Engineer: The target is a C-type lectin domain of mouse macrophage mannose receptor 1.

Target sequence: HGFYCYLIGSTLSTFTDANHTCTNEKAYLTTVEDRYEQAFLTSLVGLRPEKYFWTGLSDVQNKGTFRWTVDEQVQFTHWNADMPGRKAGCVAMKTGVAGGLWDVLSCEEKAKFVCK

Starting minibinder: MERIEITAEDERVIAELASAYRALARRGRLTRRALRRLRRRFAERERSTFMRIFLEVLENGRQEEAIEALAERADRR

The predicted pose of the binder on its target:
Amino acid sequence: HGFYCYLIGSTLSTFTDANHTCTNEKAYLTTVEDRYEQAFLTSLVGLRPEKYFWTGLSDVQNKGTFRWTVDEQVQFTHWNADMPGRKAGCVAMKTGVAGGLWDVLSCEEKAKFVCK
Amino acid sequence: MERIEITAEDERVIAELASAYRALARRGRLTRRALRRLRRRFAERERSTFMRIFLEVLENGRQEEAIEALAERADRR
């Protein structure tokens, strides 16, 4: 198993707008199923100049419980230091030396994004 | 929107590269020069957008955890 297809959003968008853009392309904000998929994503975004790329993870439907926008179990997480802690919001991969670690951000923040 | 595919061929190339990468790591030889030489060795395999990105990340010495994870996946296959 090694075939993945991603779309990289070119416009800085809120989580909701990014999700809508992905669904308009018949895709969804990316999930991350295991550490190997995370490694592909880390490589994909690693040298890009943007600080954050949205995933499909958030607690907007039930604060304190992070779920993907699609019906997949959250079996793998890649939280940055002190995340999620007490923070509520939407989850993005942090680029640069952080290597794709996940931060919780305000869902109104504008970022690039990855569709799957 | 930019479309990026990661193919079975990309994974096969990563598996070959992982062996060389791990050999350098075991010897404590993950220098910038060694990584640049490793990328050049696989330069003709830059057939896809993803492989080009991956080899650039490798040469810059970033994402070591990601590279090690992909190398581990390749070893288990």

Analyst: All structures and outcomes here are computed predictions, not measurements.

Engineer: Binder Ile53 touches target Leu44, Glu11 grazes target Phe3, and Arg76 hydrogen-bonds to target Tyr36 near Arg35. How does Glu11Ser + Ile53Ser + Arg76Ile alter recognition?

Analyst: Predicted recognition worsens sharply. Ser53 hydrogen-bonds to target Ser43's backbone, Ser11 grazes target Gly2, and Ile76 loses contact. Lost hydrophobic packing may contribute, so the parent sequence stays.

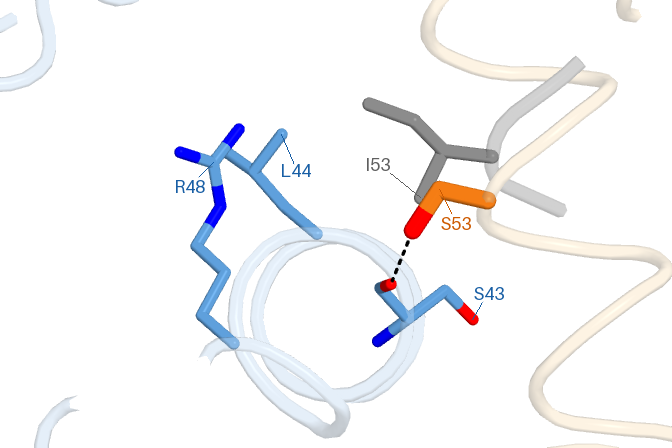
Ile53Ser, old side chain gray and new orange, with target Ser43, Leu44 and Arg48 in blue. In every panel, a dashed line is a polar contact in that particular model; the text follows the consensus of the predictions, so the two can differ.

Engineer: Binder Ala8 grazes target Gly2, and Arg62 brushes target Leu47 and Gly96. Is Ala8Pro + Arg62Glu a worse binder than the parent sequence?

Analyst: No, it is predicted to bind better, and both substitutions carry forward. Pro8 rests on target Phe3, Glu62 has no lasting contact, and binder Asn60 reaches target Leu47. Proline may stiffen the helix start while offering a nonpolar surface.

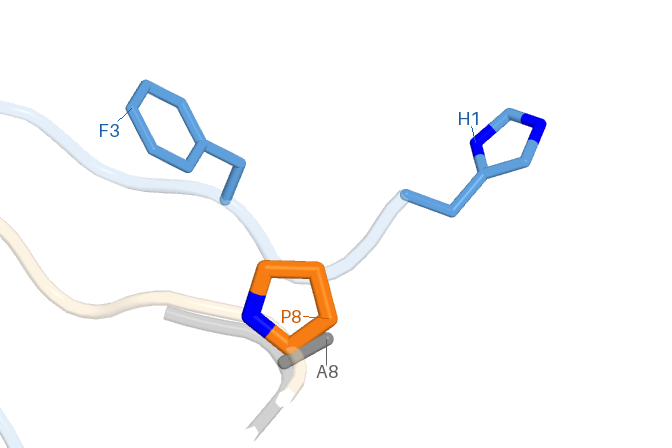
Ala8Pro beside target His1 and Phe3.

Engineer: Binder Arg3 lies against target Cys5 and Leu7, and Arg73 against target Tyr36. What affinity change is expected for Arg3Phe + Arg73Tyr?

Analyst: None to speak of, so neither is kept. Both retain their partners, and Tyr73 adds target Phe40. Arginine's long stem may already supply adequate packing.

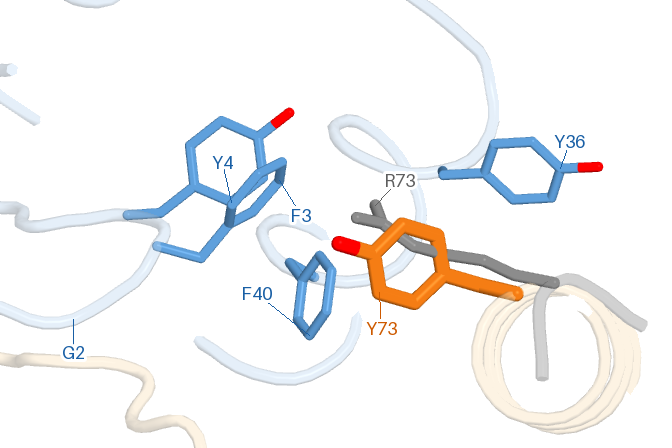
Arg73Tyr with target Tyr36 and Phe40.

Engineer: Binder Glu11 now touches target Gly2 and Phe40, while Ser19 has no partner. What is Glu11Gln + Ser19Leu likely to do to binding?

Analyst: The prediction is enhanced binding, and this becomes the parent sequence. Gln11 hydrogen-bonds to target Gly2's backbone and meets target Tyr4 and Phe40. Its amide can donate a hydrogen bond where glutamate cannot, a plausible reason, although Leu19 could help the helix without touching the target.

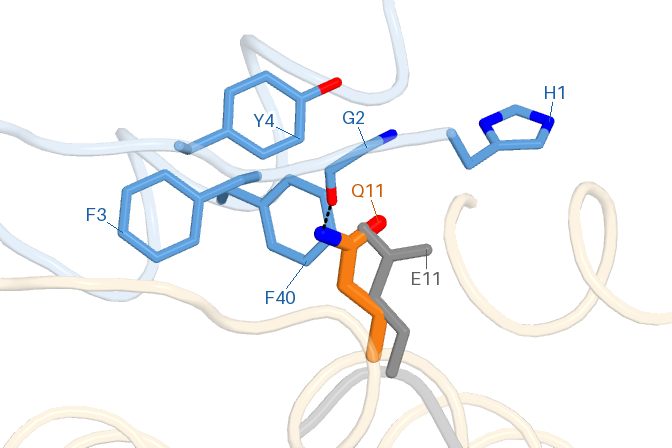
Glu11Gln among target Gly2, Tyr4 and Phe40.

Engineer: On the binder's strand, Arg3 touches target Cys5 and Leu7, and Ile4 pairs with target Tyr6 while touching Leu44. Binder Phe54 meets target Ser43. Would one anticipate weaker binding from Arg3Lys + Ile4Val + Phe54Tyr?

Analyst: Yes, much weaker binding is predicted. Those contacts survive and Tyr54 adds target Leu47, but the binder shifts, costing its Ile6 some packing and its Gln11 the bond to target Gly2. No single substitution can be blamed.

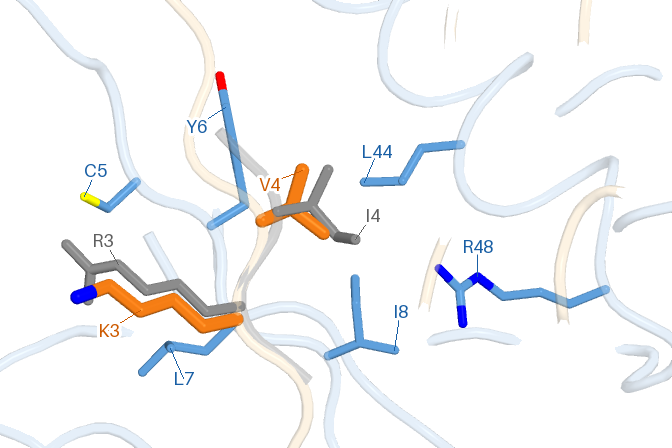
Ile4Val + Arg3Lys along target Cys5, Tyr6, Leu7 and Leu44.

Engineer: Binder Gln63, in a loop, hydrogen-bonds to target Gly96's backbone, and Ala69 skims target Arg35, Tyr36 and Ala39. How does Gln63Lys + Ala69Val alter recognition?

Analyst: Modelled recognition worsens. Val69 settles onto those three residues, but Lys63 makes no stable contact. Losing the loop's attachment may outweigh the added packing.

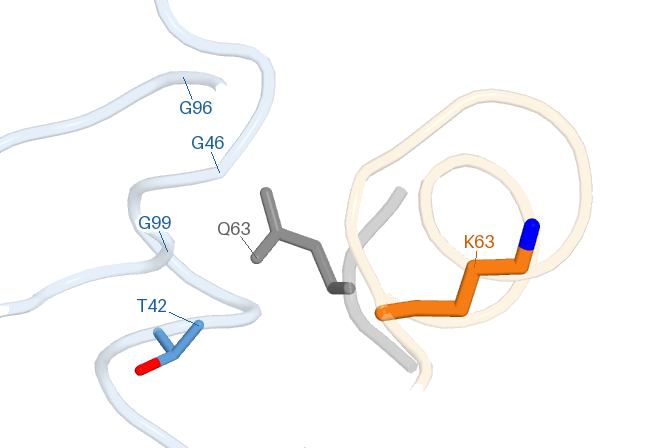
Gln63Lys near target Thr42 and Gly96.

Engineer: Binder Glu56 grazes target Leu47, Asn60 rests on it, and Ala69 skims the same three target residues. Does Glu56Asp + Asn60Arg + Ala69Val make a worse binder?

Analyst: No, predicted binding improves, and all three carry forward. Asp56 and Arg60 keep similar contacts, while Val69 fits against target Arg35, Tyr36 and Ala39. Valine's extra bulk plausibly helps, which points toward Lys63 as the previous candidate's problem, though neither is isolated.

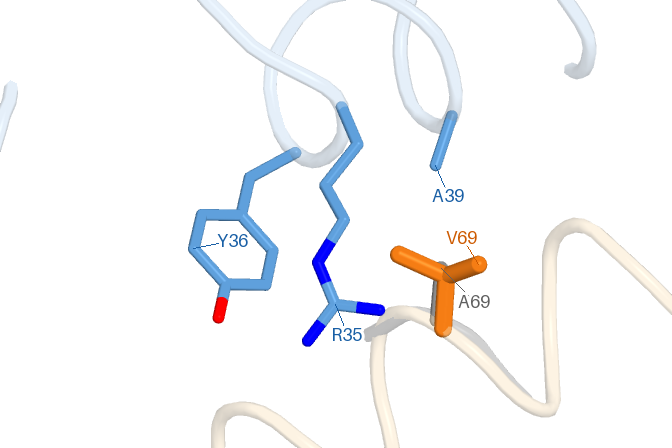
Ala69Val facing target Arg35, Tyr36 and Ala39.

Engineer: Binder Glu5 touches target Phe3 and Cys5, and Phe50 covers target Phe40, Ser43 and Leu44. What is the expected affinity change for Glu5Trp + Phe50His?

Analyst: A large predicted decrease. Trp5 keeps only target Cys5. His50 hydrogen-bonds to target Ser43 and retains Leu44 but loses Phe40. A smaller, more polar ring probably suits this hydrophobic patch poorly.

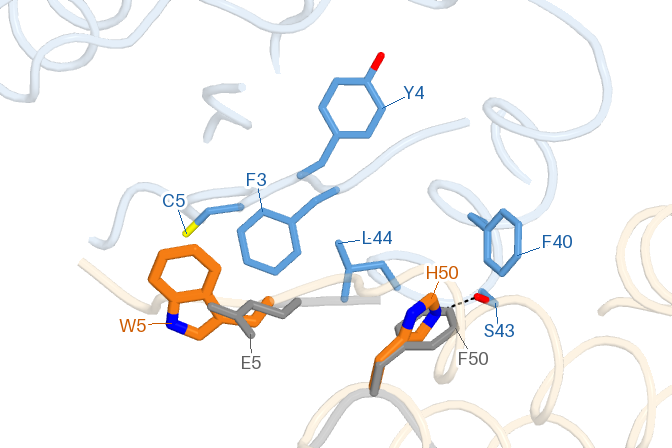
Phe50His + Glu5Trp with target Phe3, Cys5, Phe40, Ser43 and Leu44.

Engineer: Arg33 and Arg39, in the binder's second helix, have no regular target partners. What is Arg33Ala + Arg39Lys likely to do?

Analyst: Likely nothing to predicted binding, and the parent sequence stays. The replacements also remain out of contact.

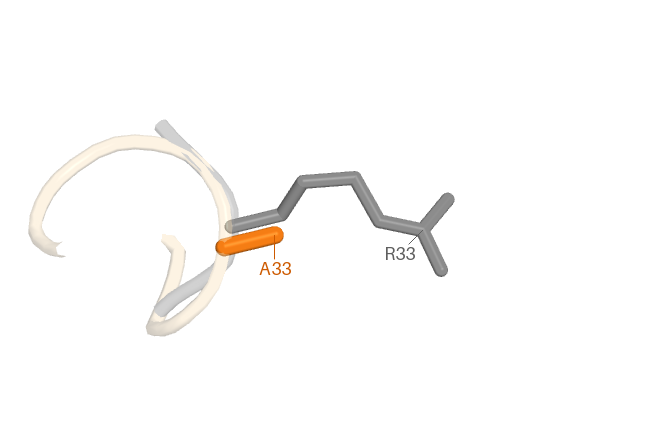
Arg33Ala, with no target residue close enough to show.

Engineer: Binder Arg37 and Glu65 also lack target partners. Would one anticipate weaker binding from Arg37Ala + Glu65Asp?

Analyst: No, comparable binding is expected, presumably because neither replacement engages the target. Neither is kept.

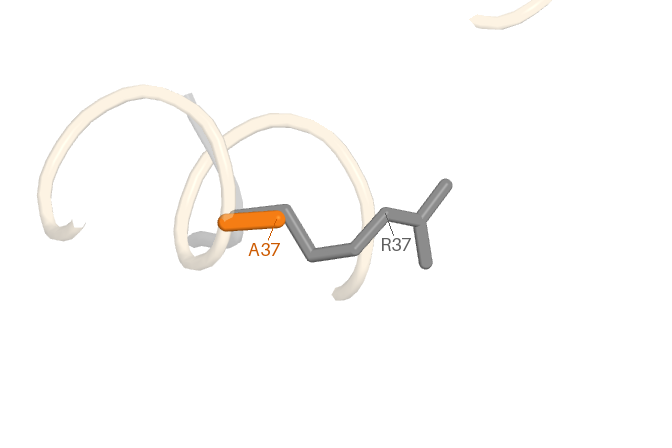
Arg37Ala, with no target residue nearby.

Engineer: Binder Glu2 pairs with target Ile8's backbone and forms a salt bridge with target Arg48. Arg3 touches target Cys5 and Leu7, and Gln63 now touches target Thr42. How does Glu2Lys + Arg3Met + Gln63Glu alter recognition?

Analyst: Predicted recognition worsens greatly. The candidate cannot be placed reliably, so its contacts are unknown. Lys2 could repel target Arg48, but the other substitutions may matter too.

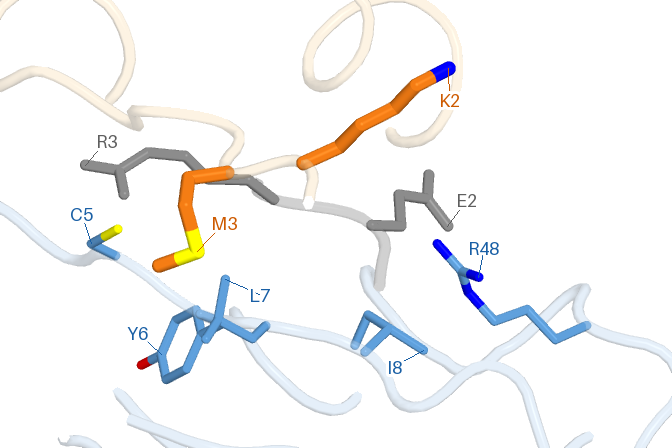
Arg3Met + Glu2Lys laid onto the parent sequence's pose, beside target Cys5, Leu7, Ile8 and Arg48.

Engineer: Binder Ile6 pairs with target Tyr4 and nestles among target Tyr4, Tyr6 and Phe40. Asp56 grazes target Leu47, and Leu70 touches target Ala39 and Phe40. Is Ile6Tyr + Asp56Phe + Leu70Phe a worse binder?

Analyst: Yes, far worse in the prediction. The new tyrosine keeps its backbone bond but packs only against target Phe40. Phe56 rests on target Leu47, and Phe70 keeps leucine's partners. The aromatic cluster may fit isoleucine better than another ring.

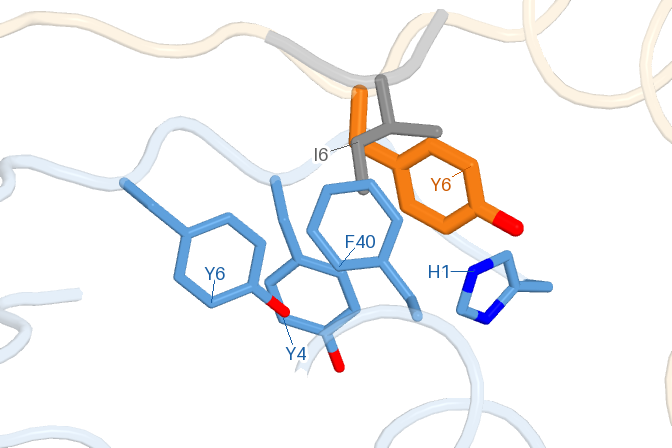
Ile6Tyr among target Tyr4, Tyr6 and Phe40.

Engineer: Binder Phe50 covers target Phe40, Ser43 and Leu44, Asp56 brushes target Leu47, and Arg73 touches target Tyr36. What affinity change is expected for Phe50Asp + Asp56Ala + Arg73Asn?

Analyst: A steep predicted decrease, with no dependable bound arrangement. Burying aspartate's charge against hydrophobic residues is probably costly, echoing the histidine candidate.

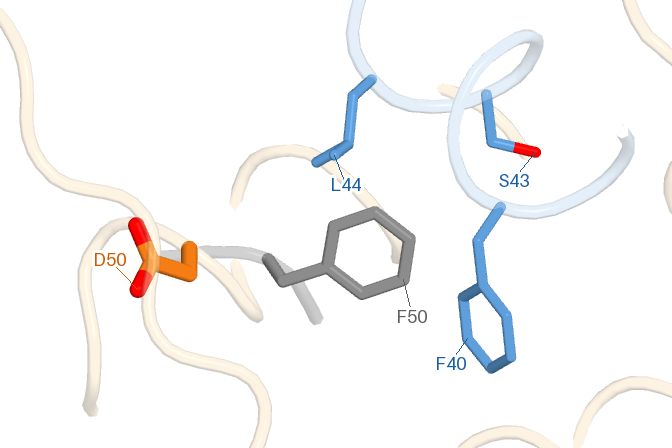
Phe50Asp facing target Phe40, Ser43 and Leu44.

Engineer: Binder Arg33 and Leu35 make no lasting target contact. What is Arg33Ala + Leu35Arg likely to do?

Analyst: Predicted binding stays about level, and neither is kept. Both second-helix positions remain outside the interface.

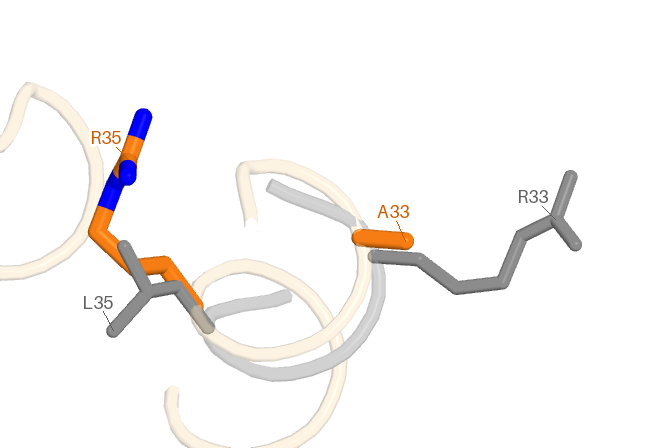
Arg33Ala + Leu35Arg, with no target residue in range.

Engineer: Binder Glu2 bonds to target Ile8 and Arg48, while Val57 touches target Ser43 and Leu47. Would one anticipate weaker binding from Glu2Leu + Val57Leu?

Analyst: Yes, far weaker binding is expected. Leu2 keeps the backbone bond but loses the salt bridge, and Leu57 keeps valine's partners. The missing charge pair is a likely cause, though extra bulk at 57 may contribute.

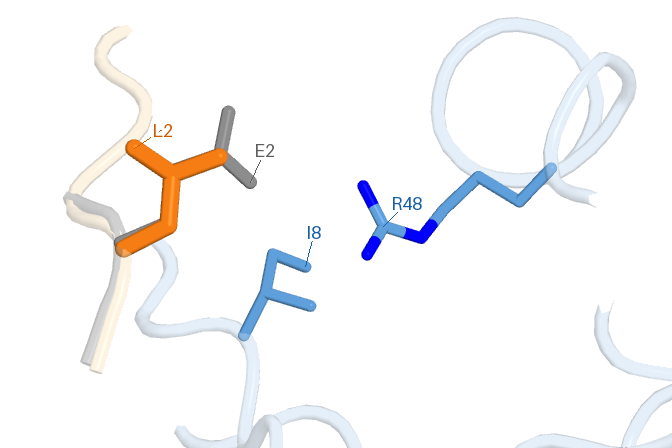
Glu2Leu beside target Ile8 and Arg48.

Engineer: In the binder's loops, Thr7 touches target Phe3 and Gln63 touches target Thr42. How does Thr7Tyr + Gln63Asn alter recognition?

Analyst: Predicted recognition is essentially unchanged, so the parent sequence stays. Both keep their partners, suggesting that a shorter neutral amide suffices at 63.

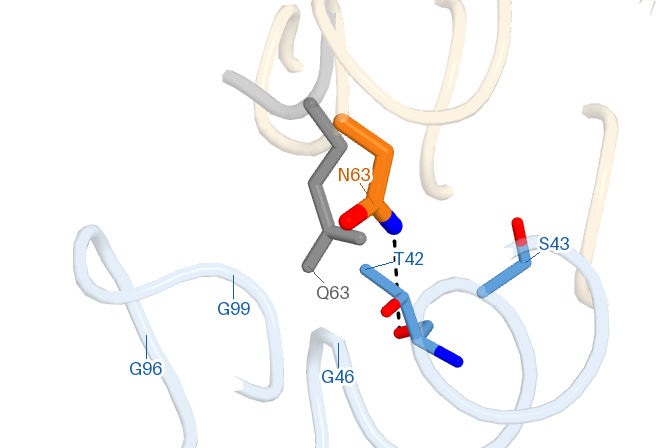
Gln63Asn near target Thr42 and Gly96.

Engineer: Which design is best overall?

Analyst: The one carrying Ala8Pro + Glu11Gln + Ser19Leu + Glu56Asp + Asn60Arg + Arg62Glu + Ala69Val. It is predicted to bind far better than the start, with a confidently modelled interface.

Final sequence: MERIEITPEDQRVIAELALAYRALARRGRLTRRALRRLRRRFAERERSTFMRIFLDVLERGEQEEAIEVLAERADRR

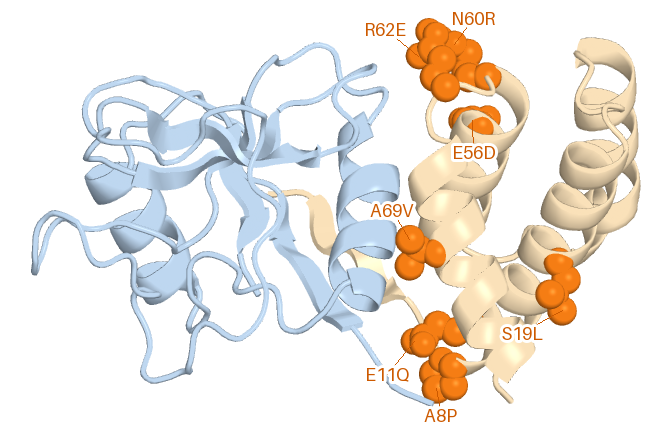
The final complex, target pale blue and binder pale orange, with side chains changed from the start as orange spheres.

Engineer: What does this target want from a binder?

Analyst: The predictions favor a strand whose residues 2, 4 and 6 pair with the backbone of target Ile8, Tyr6 and Tyr4, with glutamate at 2 facing target Arg48 and isoleucines at 4 and 6. They favor hydrophobic cover over target Phe40, Leu44 and Leu47, supplied by binder Phe50, Ile53, Val57 and Leu70. Around that core, proline at 8, glutamine at 11 and valine at 69 accompany gains, and either neutral amide serves at 63.

Because the substitutions come in groups, these individual preferences are inferences. Changes tried in the binder's second helix matter little. The predictions argue against polar residues at 50 or 53, a charge at 63, a bulky ring at 6, and losing the acid at 2.